The target is a nuclear transport factor 2 family protein from Burkholderiales.

Target sequence: MNESPTSTAMEPSAFLEPLAVYLEAFAEHDAARRGELLTRCLTADAEIWGPKRVFAGYAAISEKIAGFHKNWPECRLVLASGVNTFGNVARFAKAIVNEEGSVVASGQSVLELAPDGRISRVIPFWEALPPIPLLWPQHLAVPSSRETPNAA

Starting binder sequence: MSLIELAEERGYKKNKKIVEEYFGSEAMLDHIVKQLVKKLVAEGADSEAEVDAIVEEEAEALKSFIENN

All structures and binding effects described here are computed, not measured.

The first mutant is Ala61His/Asn68Phe, and predicted binding goes down sharply. In the starting design, which serves as the reference, both positions lie in the binder's third helix. Ala61 grazes target Asn71, and Asn68 sits lightly against target Arg53, Phe55 and Lys64. The mutant cannot be placed reliably on the target. The new rings may be too bulky, but their effects cannot be separated.

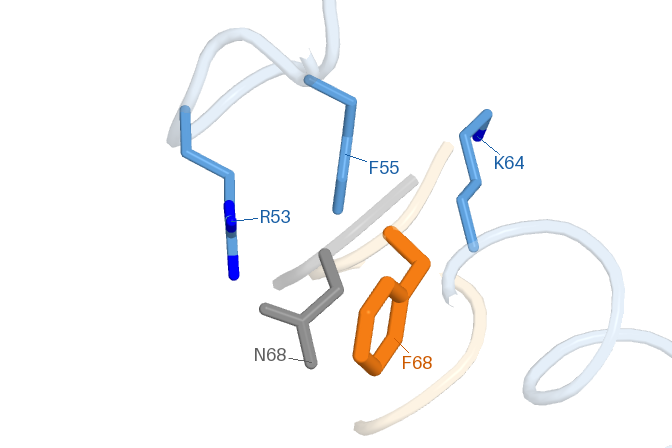
Asn68Phe beside target Arg53, Phe55 and Lys64, with the old side chain gray, the new one orange and target residues blue. The close-ups each come from a single predicted structure, whose polar contacts are dashed; the description keeps to bonds found in a majority of the models.

The Glu67Asp mutant's predicted affinity is about the same as the reference's. In the third helix, Glu67 rests against target Lys52, and the shorter aspartate forms a salt bridge with it. Binder Tyr22 meanwhile loses contact with target Trp126, which may offset the gain. The reference stays.

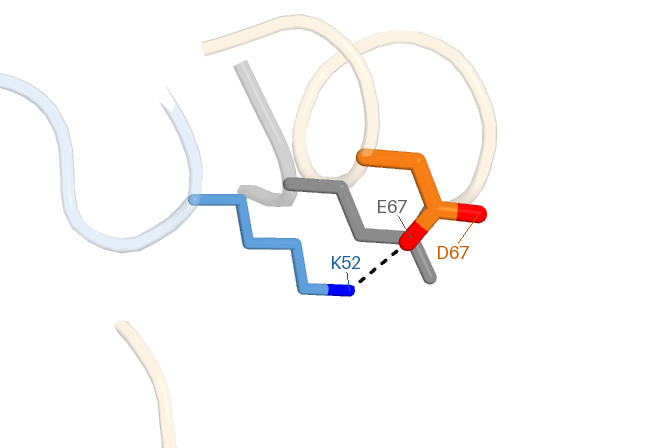
Glu67Asp beside target Lys52.

When you put Phe23Leu/Gly24Ala into the binder, predicted affinity falls steeply. Phe23, in the first helix, lies against target Trp72, Ala105 and Trp126, while the loop residue Gly24 skims target Glu127 and Ala128. No dependable binding mode emerges. Leucine may cover the tryptophans less well, or the loop may need glycine's flexibility.

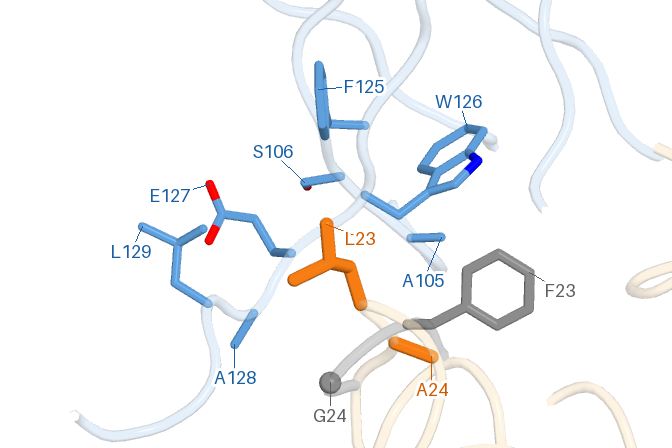
Phe23Leu/Gly24Ala laid onto the reference pose, near target Ala105, Trp126, Glu127 and Ala128.

If Gly24Ala/Ala61Asp is applied, binding is expected to drop a long way. Both original residues make only glancing contact, and the mutant's position on the target is uncertain. Gly24Ala has now appeared in two heavy losses, which casts suspicion on it, although its partner could be responsible each time.

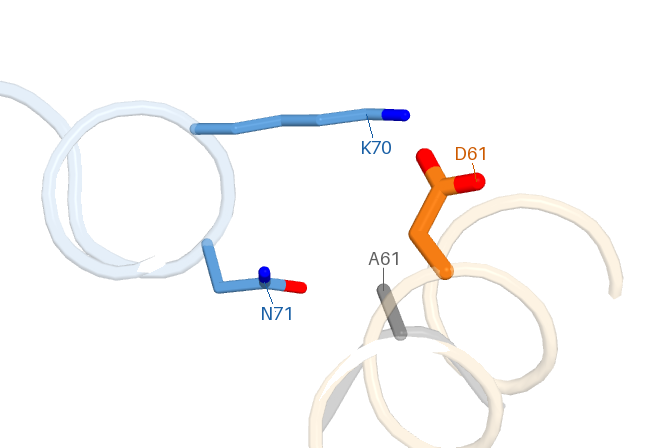
Ala61Asp beside target Lys70 and Asn71.

Checked in silico, Leu62Ala/Phe65Trp looks like a downgrade. In the reference's third helix, Leu62 meets target Trp72, and Phe65 nestles against target Gly67, Phe68, Asn71 and Trp72. The mutant has no well-defined pose. Shrinking one hydrophobic side chain while enlarging its neighbor plausibly spoils the fit around that tryptophan.

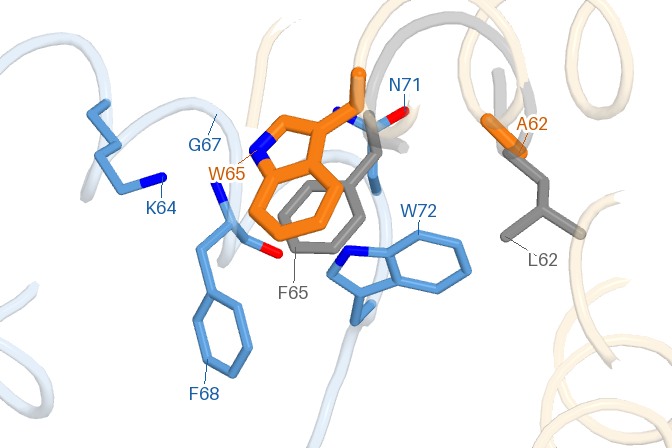
Leu62Ala/Phe65Trp near target Gly67, Phe68, Asn71 and Trp72.

With Met28Trp, predicted binding goes down. Met28, in the second helix, contacts target Trp72 and Val104 and shares a backbone hydrogen bond with the latter. The mutant does not dock convincingly, which suggests that this site accommodates a flexible methionine better than a broad, rigid indole.

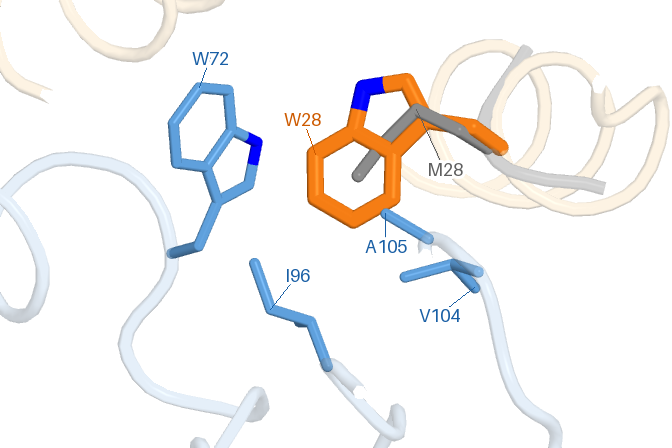
Met28Trp among target Trp72, Ile96, Val104 and Ala105.

The Tyr22Arg/His31Gln mutant's predicted affinity increases greatly. Tyr22, in the first helix, leans on target Pro51 and Trp126. Arginine instead forms a salt bridge with target Glu127 and a backbone hydrogen bond with target Ala128. In the second helix, Gln31 keeps the histidine's contacts with target Cys75 and Val104, adds Trp72, and hydrogen-bonds to target Asn98.

Elsewhere, binder residues 35, 67 and 69 gain contacts, while Phe23 and Ser25 each lose one. Both new side chains find suitable polar partners, so neither can take sole credit. This mutant becomes the reference.

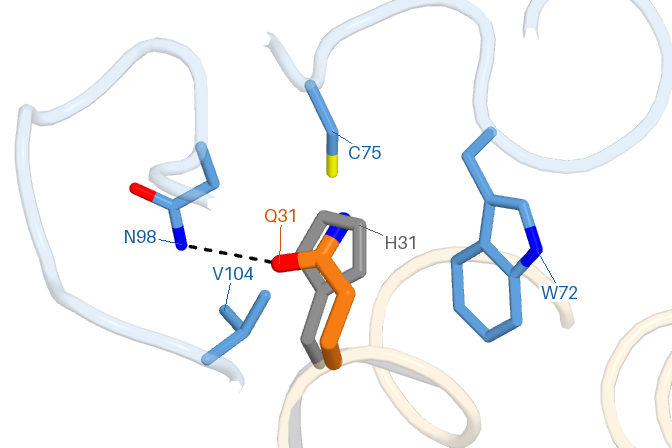
His31Gln among target Trp72, Cys75, Asn98 and Val104.

When you add Asn68Asp, predicted affinity rises. Asn68 now lies against target Phe55. Aspartate keeps that contact and adds a salt bridge to target Arg53, plus a backbone hydrogen bond to target Lys64. Binder Ser25 also recovers its hydrogen bond to the backbone of target Val104. Adding negative charge with almost no change in shape likely suits this basic patch, and the substitution is carried forward.

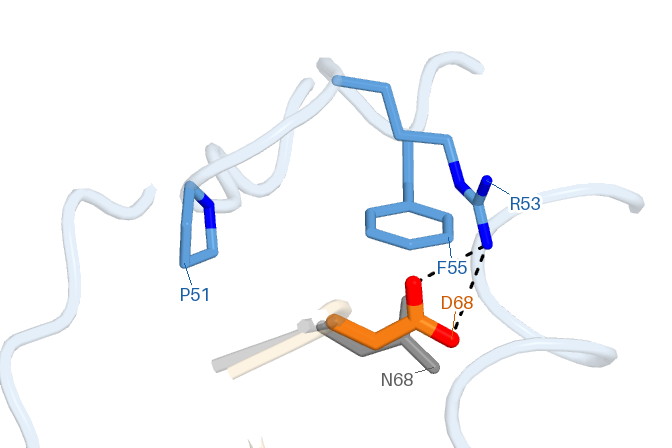
Asn68Asp beside target Pro51, Arg53 and Phe55.

If Gln35Met is applied, binding is expected to go down sharply. From the second helix, Gln35 hydrogen-bonds to the backbone of target Asn71. Methionine rests on target Trp72 but cannot supply that bond, and binder Arg22, Ala61 and Asn69 each lose an interaction too. The polar contact appears to be worth more than the added hydrophobic one.

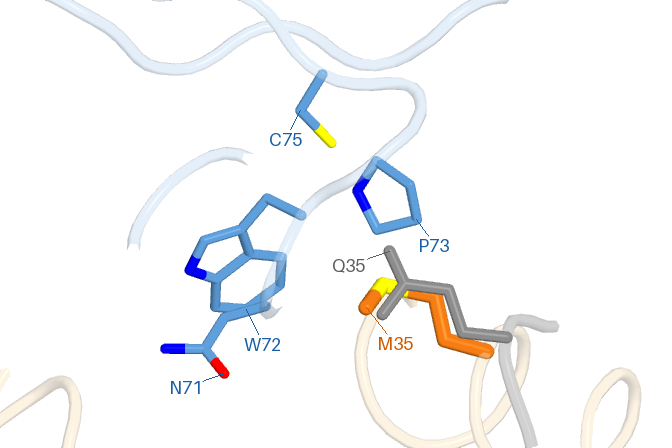
Gln35Met beside target Asn71, Trp72, Pro73 and Cys75.

Checked in silico, Lys38Tyr looks like a major downgrade. Lys38, also in the second helix, makes a salt bridge with target Glu74. Tyrosine removes the charge, and the complex no longer has a trustworthy pose. The ion pair probably helps hold this helix against the target's acidic loops.

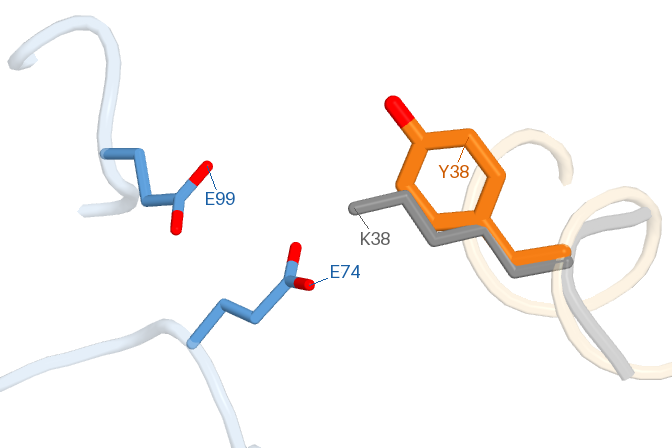
Lys38Tyr laid onto the reference pose, near target Glu74 and Glu99.

With Lys34Tyr, predicted binding stays about level. One helical turn from position 38, Lys34 pairs with target Glu100, whereas tyrosine hydrogen-bonds to target Glu74. One polar interaction seems to compensate for the other, so the same exchange can have very different costs on one helix. The reference keeps its lysine.

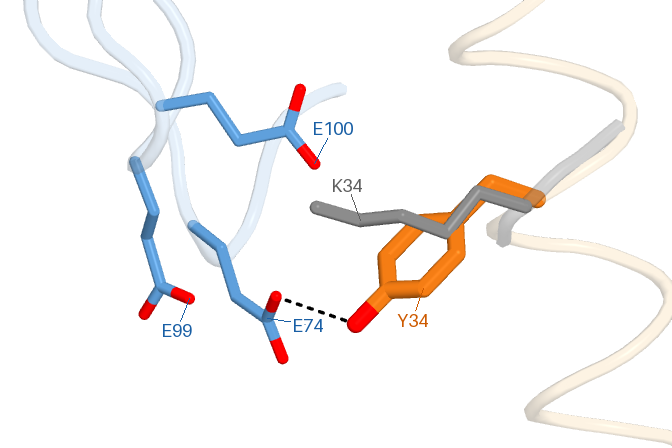
Lys34Tyr near target Glu74, Glu99 and Glu100.

The Ala61Gln/Glu67Asp mutant's predicted affinity increases. Ala61 offers only a backbone hydrogen bond to target Asn71. Glutamine retains it, bonds to both the backbone and side chain of Asn71, and lies along target Lys70. Asp67 again forms a salt bridge with target Lys52. Since Glu67Asp alone made little difference, Gln61 is the likelier source of the gain, though that comparison comes from an earlier background. Both substitutions enter the reference.

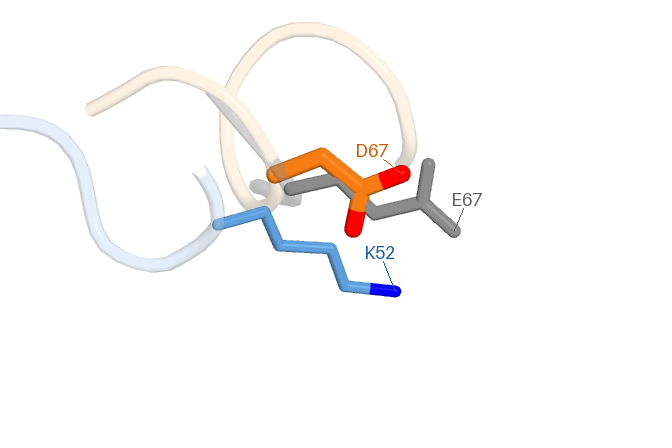
Glu67Asp beside target Lys52.

When you put in Phe23Gly, predicted affinity falls. The ring now covers target Trp126 and Glu127, while glycine only brushes Glu127. Binder Arg22, Ser25 and Met28 also lose interactions with target Ala128 or Val104, suggesting that Phe23 helps seat its neighbors.

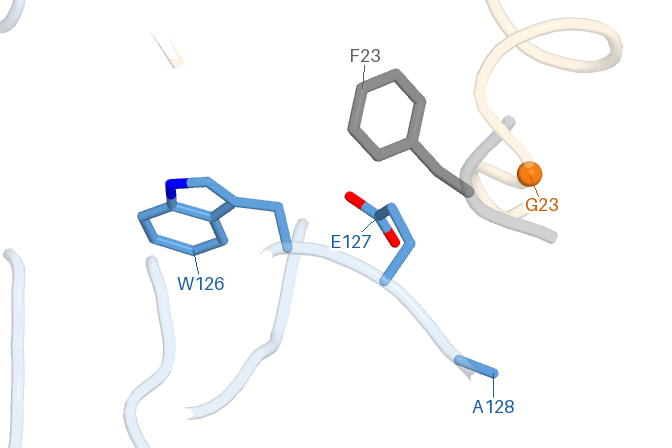
Phe23Gly near target Trp126, Glu127 and Ala128.

If Asp67Trp/Asp68Glu is applied, binding is expected to fall substantially. Trp67 contacts target Pro51 and Lys52 and preserves a backbone hydrogen bond to the lysine, but gives up the salt bridge. Glu68 keeps its charge yet is only loosely associated with target Arg53 and Phe55. Binder Gln31 and Ile32 also come away from target Trp72. Losing both salt bridges may explain the decline, which new packing by binder Arg22 and Phe23 does not prevent.

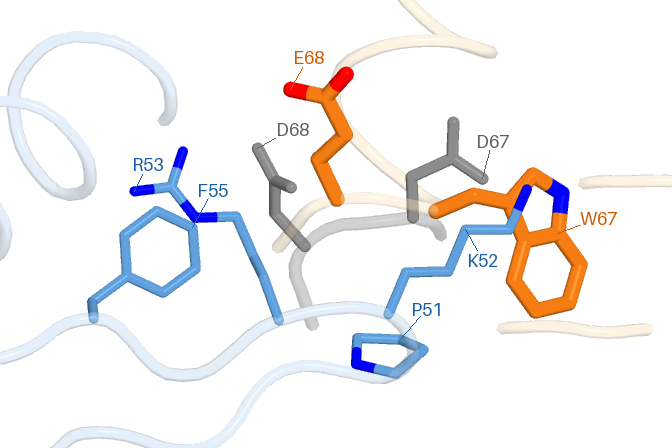
Asp67Trp/Asp68Glu near target Pro51, Lys52, Arg53 and Phe55.

Checked in silico, Phe23Trp/Gln61Glu looks like a large step down. Trp23 trades the phenylalanine's contacts with target Trp126 and Glu127 for packing on Ala105 and a backbone bond to Ala128, a bond that binder Arg22 loses. Glu61 lacks glutamine's side-chain hydrogen-bond donor, and all of this position's bonds to target Asn71 disappear. Either change could account for the result.

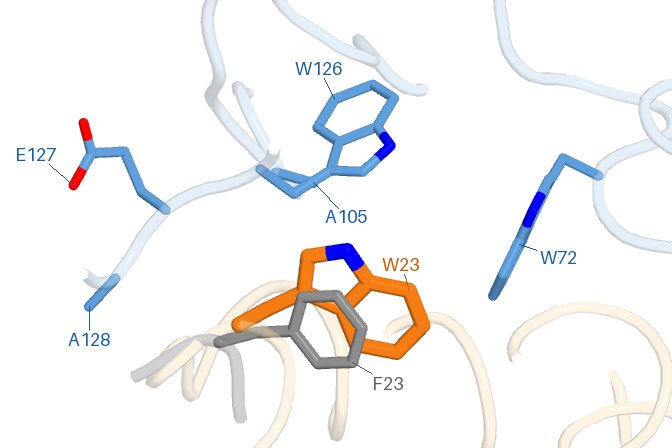
Phe23Trp near target Trp72, Ala105, Trp126, Glu127 and Ala128.

With Gln35Arg/Gln61Arg, predicted binding goes down heavily. Arg35 still bonds to the backbone of target Asn71, but packs against Trp72 instead of Pro73. Arg61 reaches the backbone of target Lys70 and Asn71 while losing the bond to the asparagine's side chain. These modest changes do not fully explain so large a loss, though added positive charge near target Lys70 may contribute.

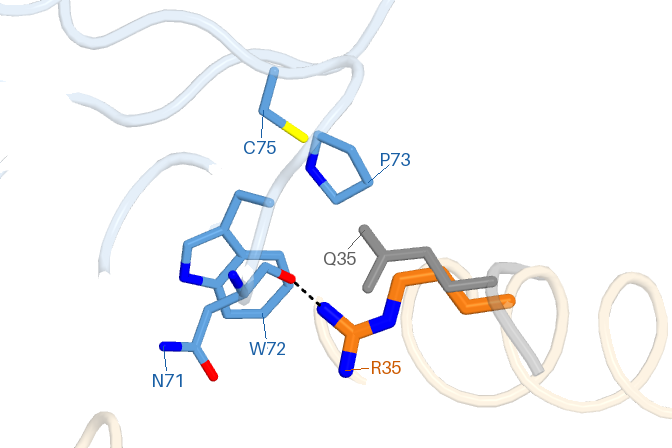
Gln35Arg beside target Asn71, Trp72, Pro73 and Cys75.

The Ala27Leu/Lys38Asp mutant's predicted affinity decreases. In the second helix, leucine makes firmer contact with target Val104 than Ala27 does. Asp38, however, finds no lasting partner where lysine bridges target Glu74 and Glu99, and binder Lys34 loses its pairing with target Glu100. Charge reversal is the likelier cause, consistent with Lys38Tyr, although Ala27Leu is not tested alone.

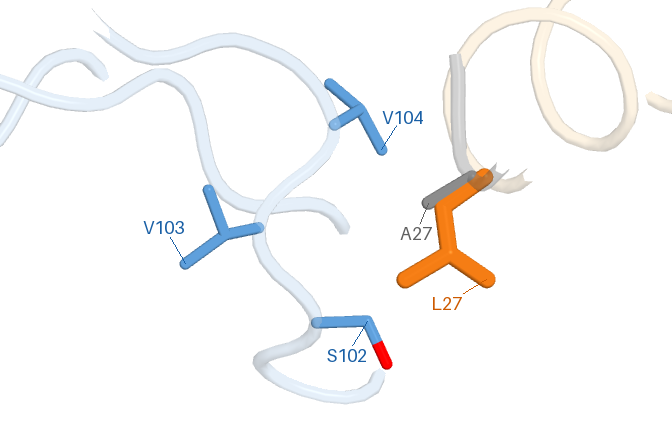
Ala27Leu beside target Ser102, Val103 and Val104.

The best design overall is the standing reference, Tyr22Arg/His31Gln/Ala61Gln/Glu67Asp/Asn68Asp. It has a confidently modelled interface and is predicted to bind far better than the starting design.

Final binder sequence: MSLIELAEERGYKKNKKIVEERFGSEAMLDQIVKQLVKKLVAEGADSEAEVDAIVEEEAEQLKSFIDDN

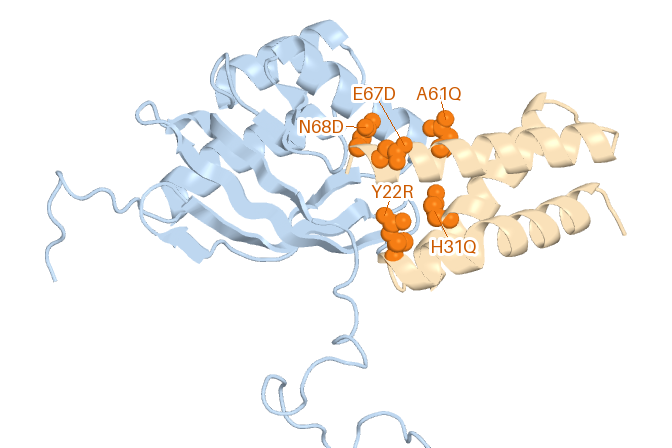
The final complex, with the target pale blue, the binder pale orange and the side chains that differ from the start as orange spheres.

For this target, the predictions favor a hydrophobic center surrounded by well-matched polar groups. Binder Phe23, Met28, Ile32 and Phe65 together cover target Trp72, Ile96, Val104, Ala105 and Trp126. Glutamines suit binder positions 35 and 61, which hydrogen-bond to target Asn71, and position 31, which reaches target Asn98.

The preferred charges complement the target's. Binder Arg22 faces target Glu127, binder Lys38 faces target Glu74 and Glu99, and a short acidic side chain at binder position 68 faces target Arg53. There is more latitude at binder position 34, where lysine and tyrosine perform similarly, and at 67, where either acid serves.

The predictions argue most directly against removing the ring at binder position 23, putting tryptophan at 28, replacing the amide at 35 with a hydrophobic group, or giving up the positive charge at 38. Replacing binder Gly24, Leu62 or Phe65, or putting a charge at 61, also looks unfavorable, but that evidence comes only from double mutants.